# Fitting a nanobody to a helical site on a DUF86 protein

A tryptophan, with its broad indole ring, stands out among the charged and nonpolar side chains of this largely helical site. It belongs to our target, a DUF86 domain-containing protein from Methanobacteriaceae.

Target sequence: MSDNKSNSAKNELPPISPEALSSFQENSTTLIKETVSRSLKHYHEVEHHGENAPQILTTGLEFTTKMLEAAMSMGEVSLLEDELKWAKDRLPHDGVKMKQVLHRFKIYRDVIQETLPSEYATEITAFMDWMINYQQAMIE

Starting nanobody (VHH): QVQLVETGGGLVQPGGSLRLSCTASGFTFSRYMATWYRQAPGKQRELVAVIMSDGRRANYTDSVRGRFTISRDNTKNMVYLQMNSLKPEDTAVYYCNVLTGSSWGQGTQVTVSS

Backbone model:
């Protein structure tokens, strides 16, 4: 499928279905909670906040969830691109490593795939895979 | 408790301008990005614009890019939408939103008609 998309840029994704969007919105608290739980097992290195790590991760995932919802509603990965570029410029000042963010995105993708009905999860993880690939490229 | 109040809507002719305002309370406003949505009669609510928490970056749906400008004033807990070159298809109730899972405000009606 390397050259057959006539109506879109190679990095464009269509808006997700209303049903997938509703499923994502209805489950967002569960998605965030489970992602935080798994992240705490893998991101033991949140140093300045051993006891504040759950809150810090939750707030970060609430931001990620809002941006993902917006991008999926609009069919606009450029919104995600802007967020990730801005975060790249800011993360060193906040002591947050880009690899930690990448690991969190991968966990969030797995939680989405495991929690939502598979047909809706497919639409949503297409956006998450785009985010993961973009974040990976910025690190490399 | 998060509360959002939208104001500034009205009736304008095509090509006109309006400036919408959103007052946010009940949370630390400057920590969160802000969004404007709109809902036309018989249609689903759609995202119009987003602005980063510090106000430095914004993005827009294609139908309003170049005509609408989102901005914020974190000292006043305000979000704004400047709407220029208004078209009949911009007719909708406009809502601001800040947090995933926040209650929606009442919105403000924008009507563009000759």
């Amino acid at each position: 499928m390397s050259d057959n998309k006539s109506n879109s840029a190679k990095n464009e994704l269509p808006p997700i279905s209303p049903e997938a969007l509703s499923s994502f919105q209805e489950n967002s608290t569960t998605l965030i909670k489970e992602t935080v739980s798994r992240s705490l097992k893998h991101y033991h290195e949140v140093e300045h906040h051993g006891e504040n790590a759950p809150q810090i991760l939750t707030t970060g995932l609430e931001f990620t969830t809002k941006m993902l919802e917006a991008a999926m509603s609009m069919g606009e990965v450029s919104l995600l691109e802007d967020e990730l570029k801005w975060a790249k410029d800011r993360l060193p000042h906040d002591g947050v490593k880009m690899k930690q963010v990448l690991h969190r995105f991968k966990i969030y993708r797995d939680v989405i795939q495991e929690t939502l009905p598979s047909e809706y999860a497919t639409e949503i993880t297409a956006f998450m895979d785009w985010m993961i690939n973009y974040q990976q490229a910025m690190i490399e | 408790q998060v509360q959002l109040v939208e104001t500034g809507g009205g009736l304008v002719q095509p090509g006109g301008s309006l400036r919408l305002s959103c007052t946010a309370s009940g949370f630390t406003f400057s920590r969160y990005m802000a969004t404007w949505y709109r809902q036309a009669p018989g249609k689903q609510r759609e995202l119009v614009a987003v602005i980063m928490s510090d106000g430095r970056r914004a993005n827009y749906t294609d139908s309003v890019r170049g005509r609408f400008t989102i901005s914020r004033d974190n000292t006043k807990n305000m979000v704004y939408l400047q709407m220029n070159s208004l078209k009949p298809e911009d007719t909708a109730v406009y809502y601001c939103n800040v947090l995933t899972g926040s209650s929606w405000g009442q919105g403000t009606q924008v009507t563009v008609s000759s």

Every structure and binding effect described here is computed, not measured. Each mutant is made from the running best and compared with it. Replacements are always in the nanobody, whose binding loops are CDR1, CDR2 and CDR3.

## 1. V50F+D54W

In CDR2, V50 rests against target L79, while D54 grazes target W86. With V50F+D54W applied, predicted binding is reduced. The mutant cannot be placed reliably, so crowding by the larger rings is only a guess.

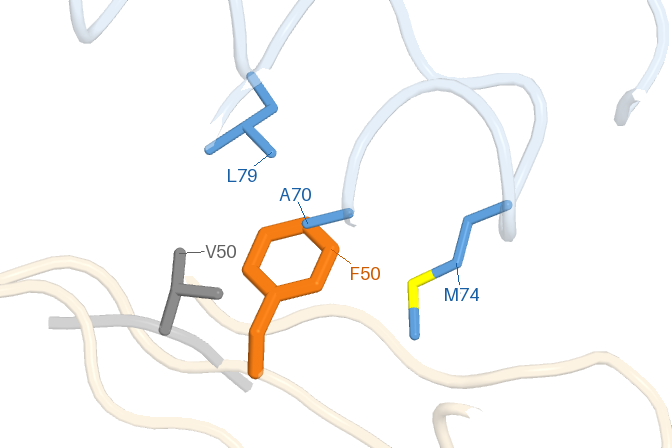
V50F near target A70, M74 and L79, with the old side chain gray, the new one orange and target residues blue. In every panel, a dashed line is a polar contact in that particular model; only those that persist from model to model count as bonds in the text.

## 2. V50A+R57Q

V50 touches target L79, and R57, also in CDR2, forms a salt bridge with target D82. If I had to sum up the prediction in a word, it'd be worse. No dependable pose emerges. Alanine offers less nonpolar surface and glutamine has no charge, so either could be responsible.

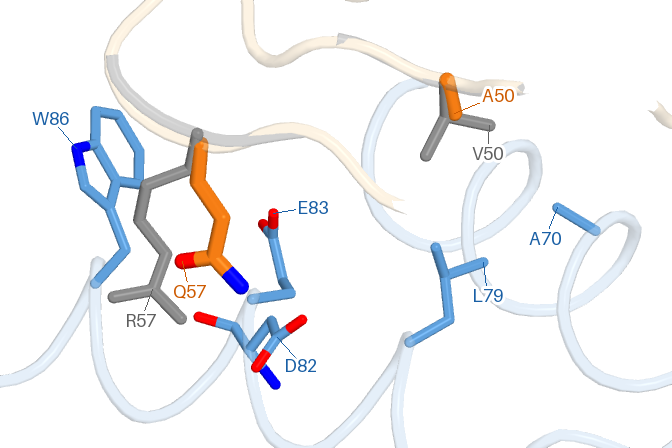
V50A+R57Q laid onto the earlier pose, near target L79 and D82.

## 3. Y32H+G101I

Y32 in CDR1 lies against target F63, while G101 in CDR3 has no lasting partner. The pair is likely an improvement in predicted binding, and becomes the running best.

The nanobody shifts. H32 hydrogen-bonds to target E83 and touches target W86. Backbone hydrogen bonds link I101 and V98 to target K66, and M33 to target E83. Binder M52 meets target L79 as N59 leaves it, and R57 stops packing against target D82. The new hydrogen bonds may explain the gain, but neither replacement can take the credit alone.

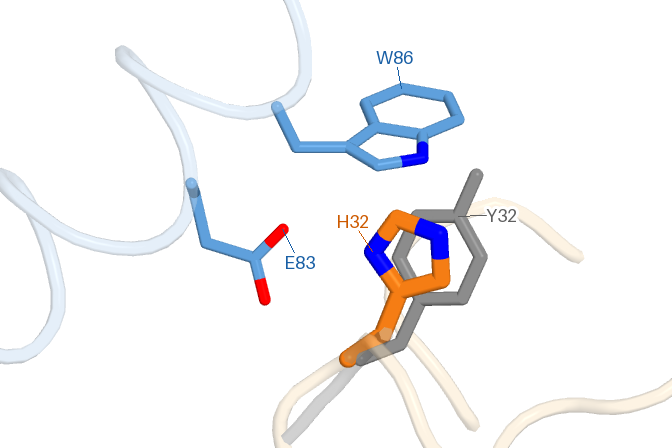
Y32H near target E83 and W86, with the old binder laid onto the new pose.

## 4. L99F+I101P

In CDR3, L99 nestles among target F63, K66, M67 and E83, and both L99 and I101 make backbone hydrogen bonds to that lysine. With L99F+I101P applied, binding is predicted to be roughly maintained, and the running best stands.

F99 keeps only target F63, P101 has no stable contact, and V98 loses its backbone bond. New contacts, from M33 to target E83 and Q44 to target E26, may compensate.

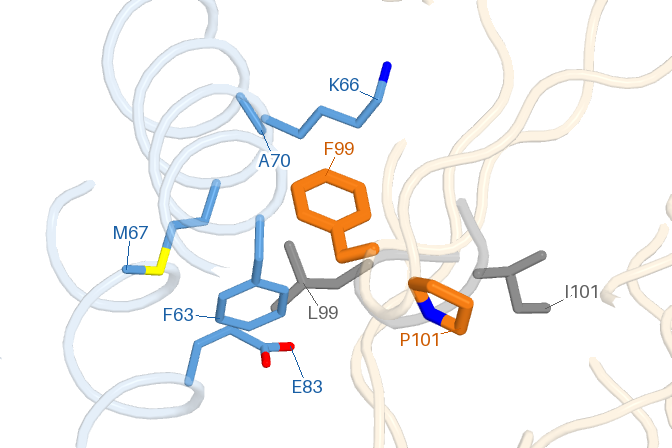
L99F+I101P near target F63, K66, M67 and E83.

## 5. L99D

L99, still among target F63, K66, M67 and E83, now changes alone. In a word or two, the prediction is much worse. There is no trustworthy pose, but a carboxylate would probably be costly to bury beside nonpolar side chains and a glutamate.

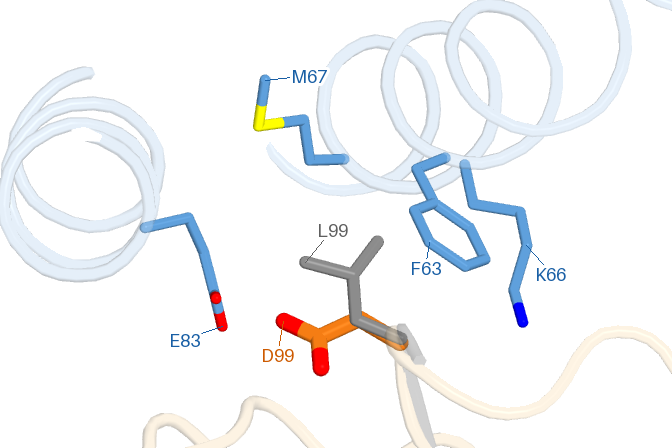
L99D laid onto the earlier pose, near target F63, K66, M67 and E83.

## 6. R31L+L99Q

R31 in CDR1 leans on target W86, and L99 occupies the patch around target F63 and M67. This mutant is likely a setback for computed binding.

L31 retains the tryptophan contact. Q99 touches target F63 and hydrogen-bonds to its backbone, but gives up leucine's other partners, and H32 loses its bond to target E83. Despite gains at binder M33 and Q44, a polar residue at 99 seems a poor fit, though R31L may contribute.

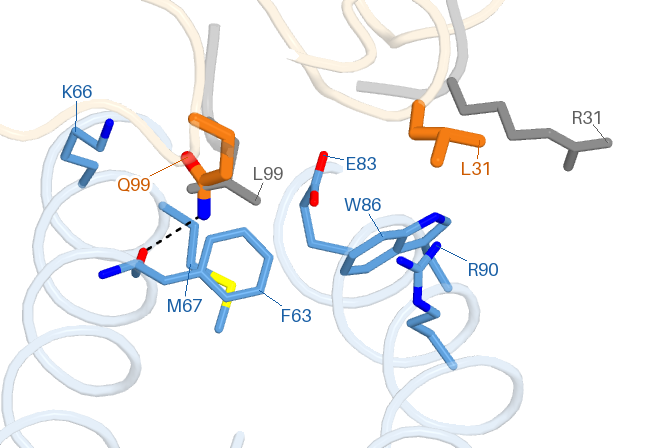
R31L+L99Q near target F63, M67, W86 and R90.

## 7. S53R

S53 in CDR2 has no consistent contact with the target. With S53R applied, modelled binding is enhanced, and the replacement is carried forward.

R53 forms a salt bridge with target E83 and lies against target W86. Binder H32 gives up both partners and M33 loses its backbone bond, while Q44 reaches target E26 and N97 reaches target K66. Arginine plausibly suits this spot because its long side chain ends in a flat cation, able to engage both an acid and an aromatic ring. The gain comes despite binder R31 approaching the like-charged target R90.

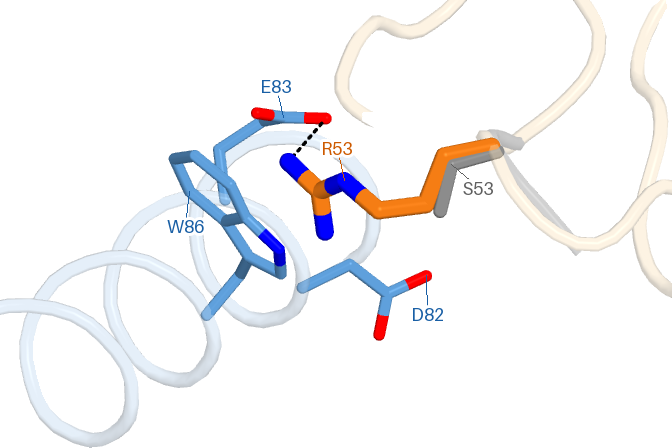
S53R near target D82, E83 and W86, with the old binder laid onto the new pose.

## 8. R53T+N97R

R53 engages target E83 and W86, and N97 in CDR3 touches target K66. Summed up briefly, the prediction is far worse. No pose is reliable, but threonine cannot keep the salt bridge, and R97 may be repelled by the target lysine.

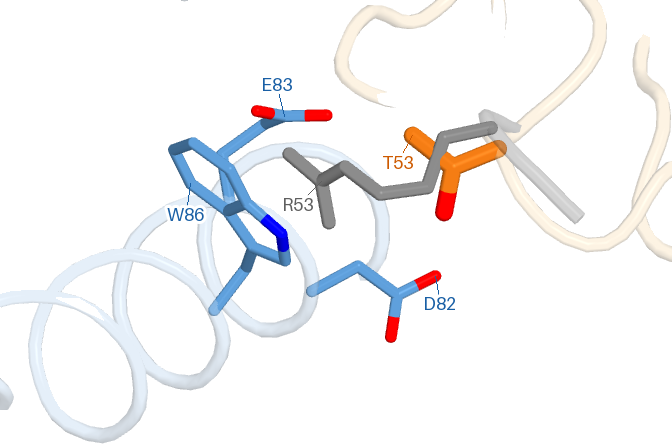
R53T laid onto the earlier pose, near target D82, E83 and W86.

## 9. R31V+T35A

In CDR1, R31 touches target W86 near target R90, and T35 brushes target K66. The pair is likely a step back in predicted binding.

V31 hardly reaches the tryptophan, and A35 has no steady partner. Binder N59 gains target E76, but M33 and N97 lose target K66, and Q44 loses its hydrogen bond. Lost packing may outweigh any relief of charge repulsion.

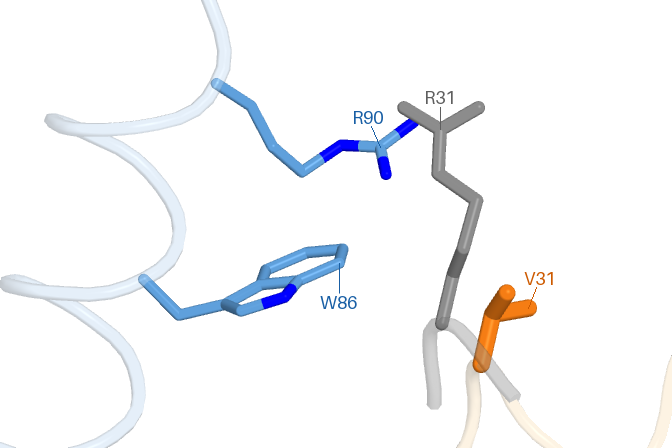
R31V near target W86 and R90.

## 10. R53T+S102V

R53 pairs with target E83 beside W86, while S102 in CDR3 hydrogen-bonds to target E62. With both replaced, binding is expected to fall sharply.

T53 holds nothing steadily, and V102 touches the glutamate without a hydrogen bond. Binder H32, M33 and L99 recover earlier contacts, but R31, Q44 and N97 lose theirs. Removing polar links to both target acids is a plausible cause.

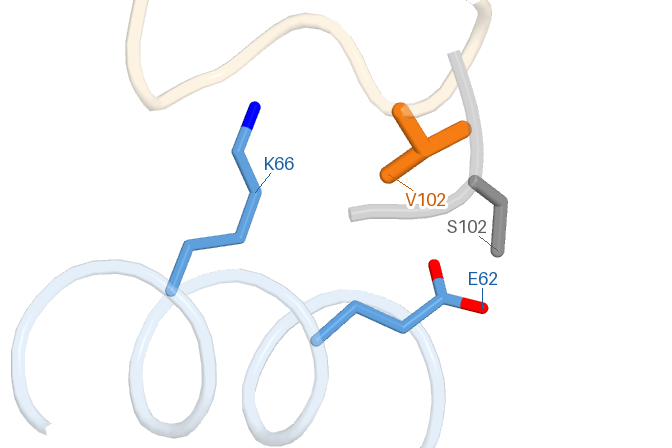
S102V near target E62 and K66.

## 11. R53Y+S102N

The same residues change: R53, which meets target E83 and W86, and S102, bonded to target E62. My short verdict on this prediction is much worse.

The pose moves, Y53 finds no stable partner, and N102 rests against target T59 and E62. Binder L99 gains packing while M33, L47 and T100 lose some. Aromatic bulk apparently cannot stand in for arginine, although S102N may share the blame.

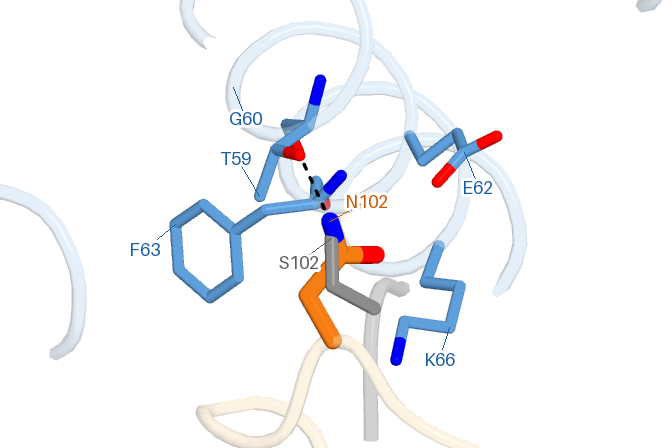
S102N near target T59 and E62, with the old binder laid onto the new pose.

## 12. L99F+I101G

In the running best, L99 only skims target F63 and K66, whereas I101 lies along target E62, T65 and K66. L99F+I101G is likely a setback for modelled binding.

F99 presses against target F63, K66 and M67, and G101 makes just a backbone hydrogen bond to the lysine. Binder N59 gains a bond, but M33 loses target K66 and M67, and N97 loses target K66. The ring may displace its neighbours, or isoleucine's packing may be missed.

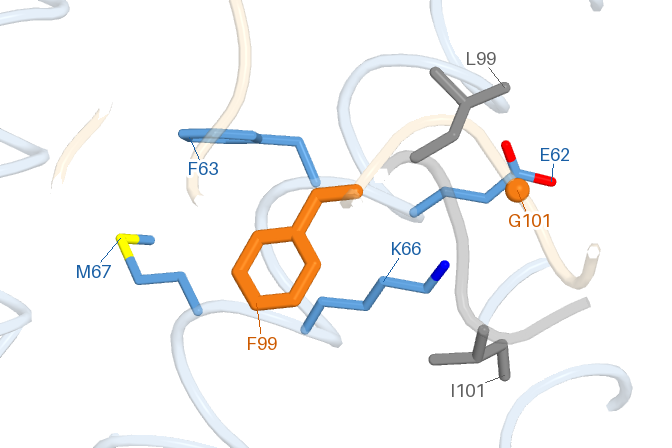
L99F+I101G near target E62, F63, K66 and M67, with the old binder laid onto the new pose.

## 13. H32Y+M33F

In CDR1, H32 now scarcely reaches target F63, and M33 sits against target K66, M67 and E83. In a word, the prediction is better, and this mutant becomes the running best.

The restored Y32 packs against target F63. F33 keeps methionine's partners, adds target L79, which binder V50 gives up, and makes a backbone hydrogen bond to target K66. Framework R45 gains target Q25 and a salt bridge to target E69, while N59 bonds to target E76. The rings probably fill this nonpolar surface more fully, though their separate effects are unknown.

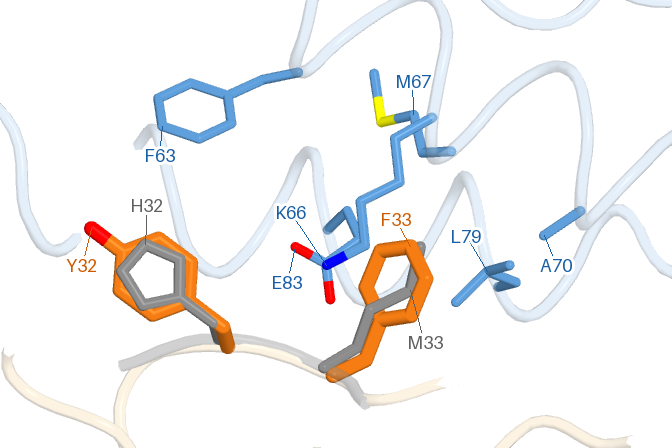
H32Y+M33F near target F63, K66, M67, L79 and E83.

## 14. R31Y+N97W

R31 touches target W86 and the like-charged R90, and N97 touches target K66. This pair is likely a major setback for predicted binding.

Both new rings keep those partners, yet F33 loses its packing against target K66, and R45 loses its packing and salt bridge. Tryptophan may crowd the lysine's surroundings, but the local contacts do not explain so large a drop.

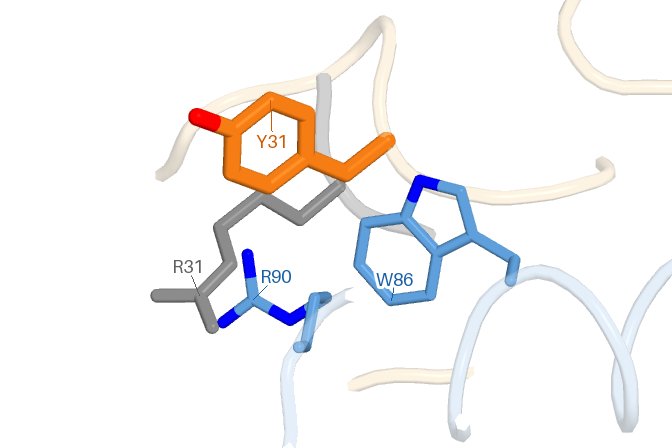
R31Y near target W86 and R90.

## 15. R57K+L99Q

R57 forms a salt bridge with target D82, and L99 lightly touches target F63 and K66. With R57K+L99Q applied, computed binding is greatly reduced.

K57 turns to a salt bridge with target E76 and a hydrogen bond to target S78, while Q99 only grazes target K66. Binder Y32 loses target F63, and R45 loses its packing and salt bridge. The redirected charge, the polar residue at 99, or both may unsettle the interface.

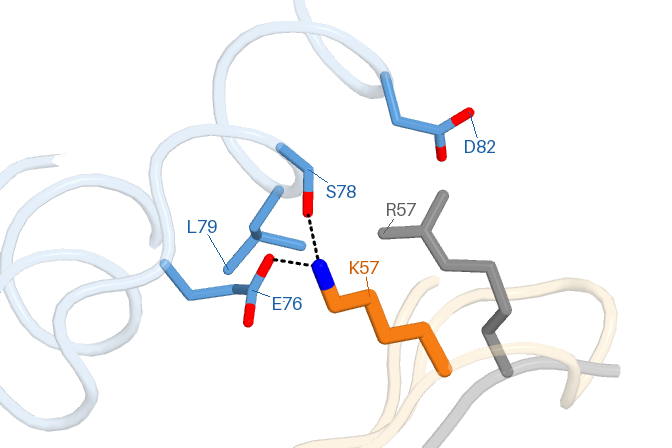
R57K near target E76, S78, L79 and D82.

## What this target wants from a binder

The overall best is mutant 13, predicted to bind far better than the start. It carries M33F+S53R+G101I, with position 32 back at tyrosine.

Final sequence: QVQLVETGGGLVQPGGSLRLSCTASGFTFSRYFATWYRQAPGKQRELVAVIMRDGRRANYTDSVRGRFTISRDNTKNMVYLQMNSLKPEDTAVYYCNVLTISSWGQGTQVTVSS

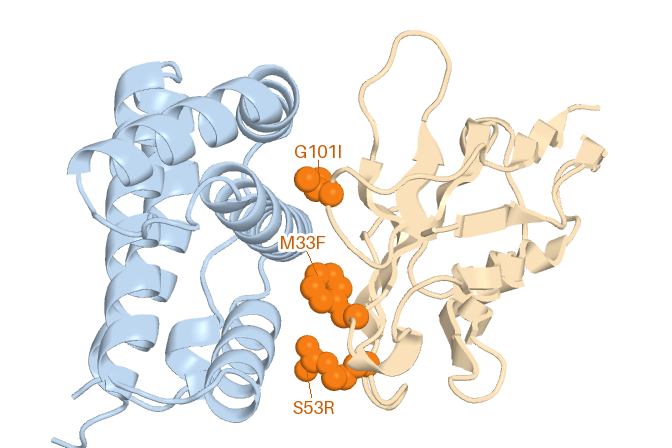
The final complex, with the target pale blue, the binder pale orange and side chains that differ from the start as orange spheres.

The predictions favor arginine at binder position 53, against target E83 and W86, the only gain traced to a single replacement. With less certain individual credit, they favor aromatic rings at 32 and 33 over target F63, M67 and L79, and isoleucine at 101 along target E62, T65 and K66. That lysine is a hub, also contacted by binder F33, N97 and V98.

Around this core, the favored design meets target acids with cations and hydrogen-bond donors: R57 for target D82, R45 and Y37 for target E69, Q44 for target E26, N59 for target E76 and S102 for target E62. Nonpolar binder L47, V50 and M52 cover target A70, M74 and L79.

The predictions argue most directly against aspartate at binder position 99, where leucine is retained. Paired replacements also warn against glutamine there, bulky residues at 97, and giving up either R53 or R57.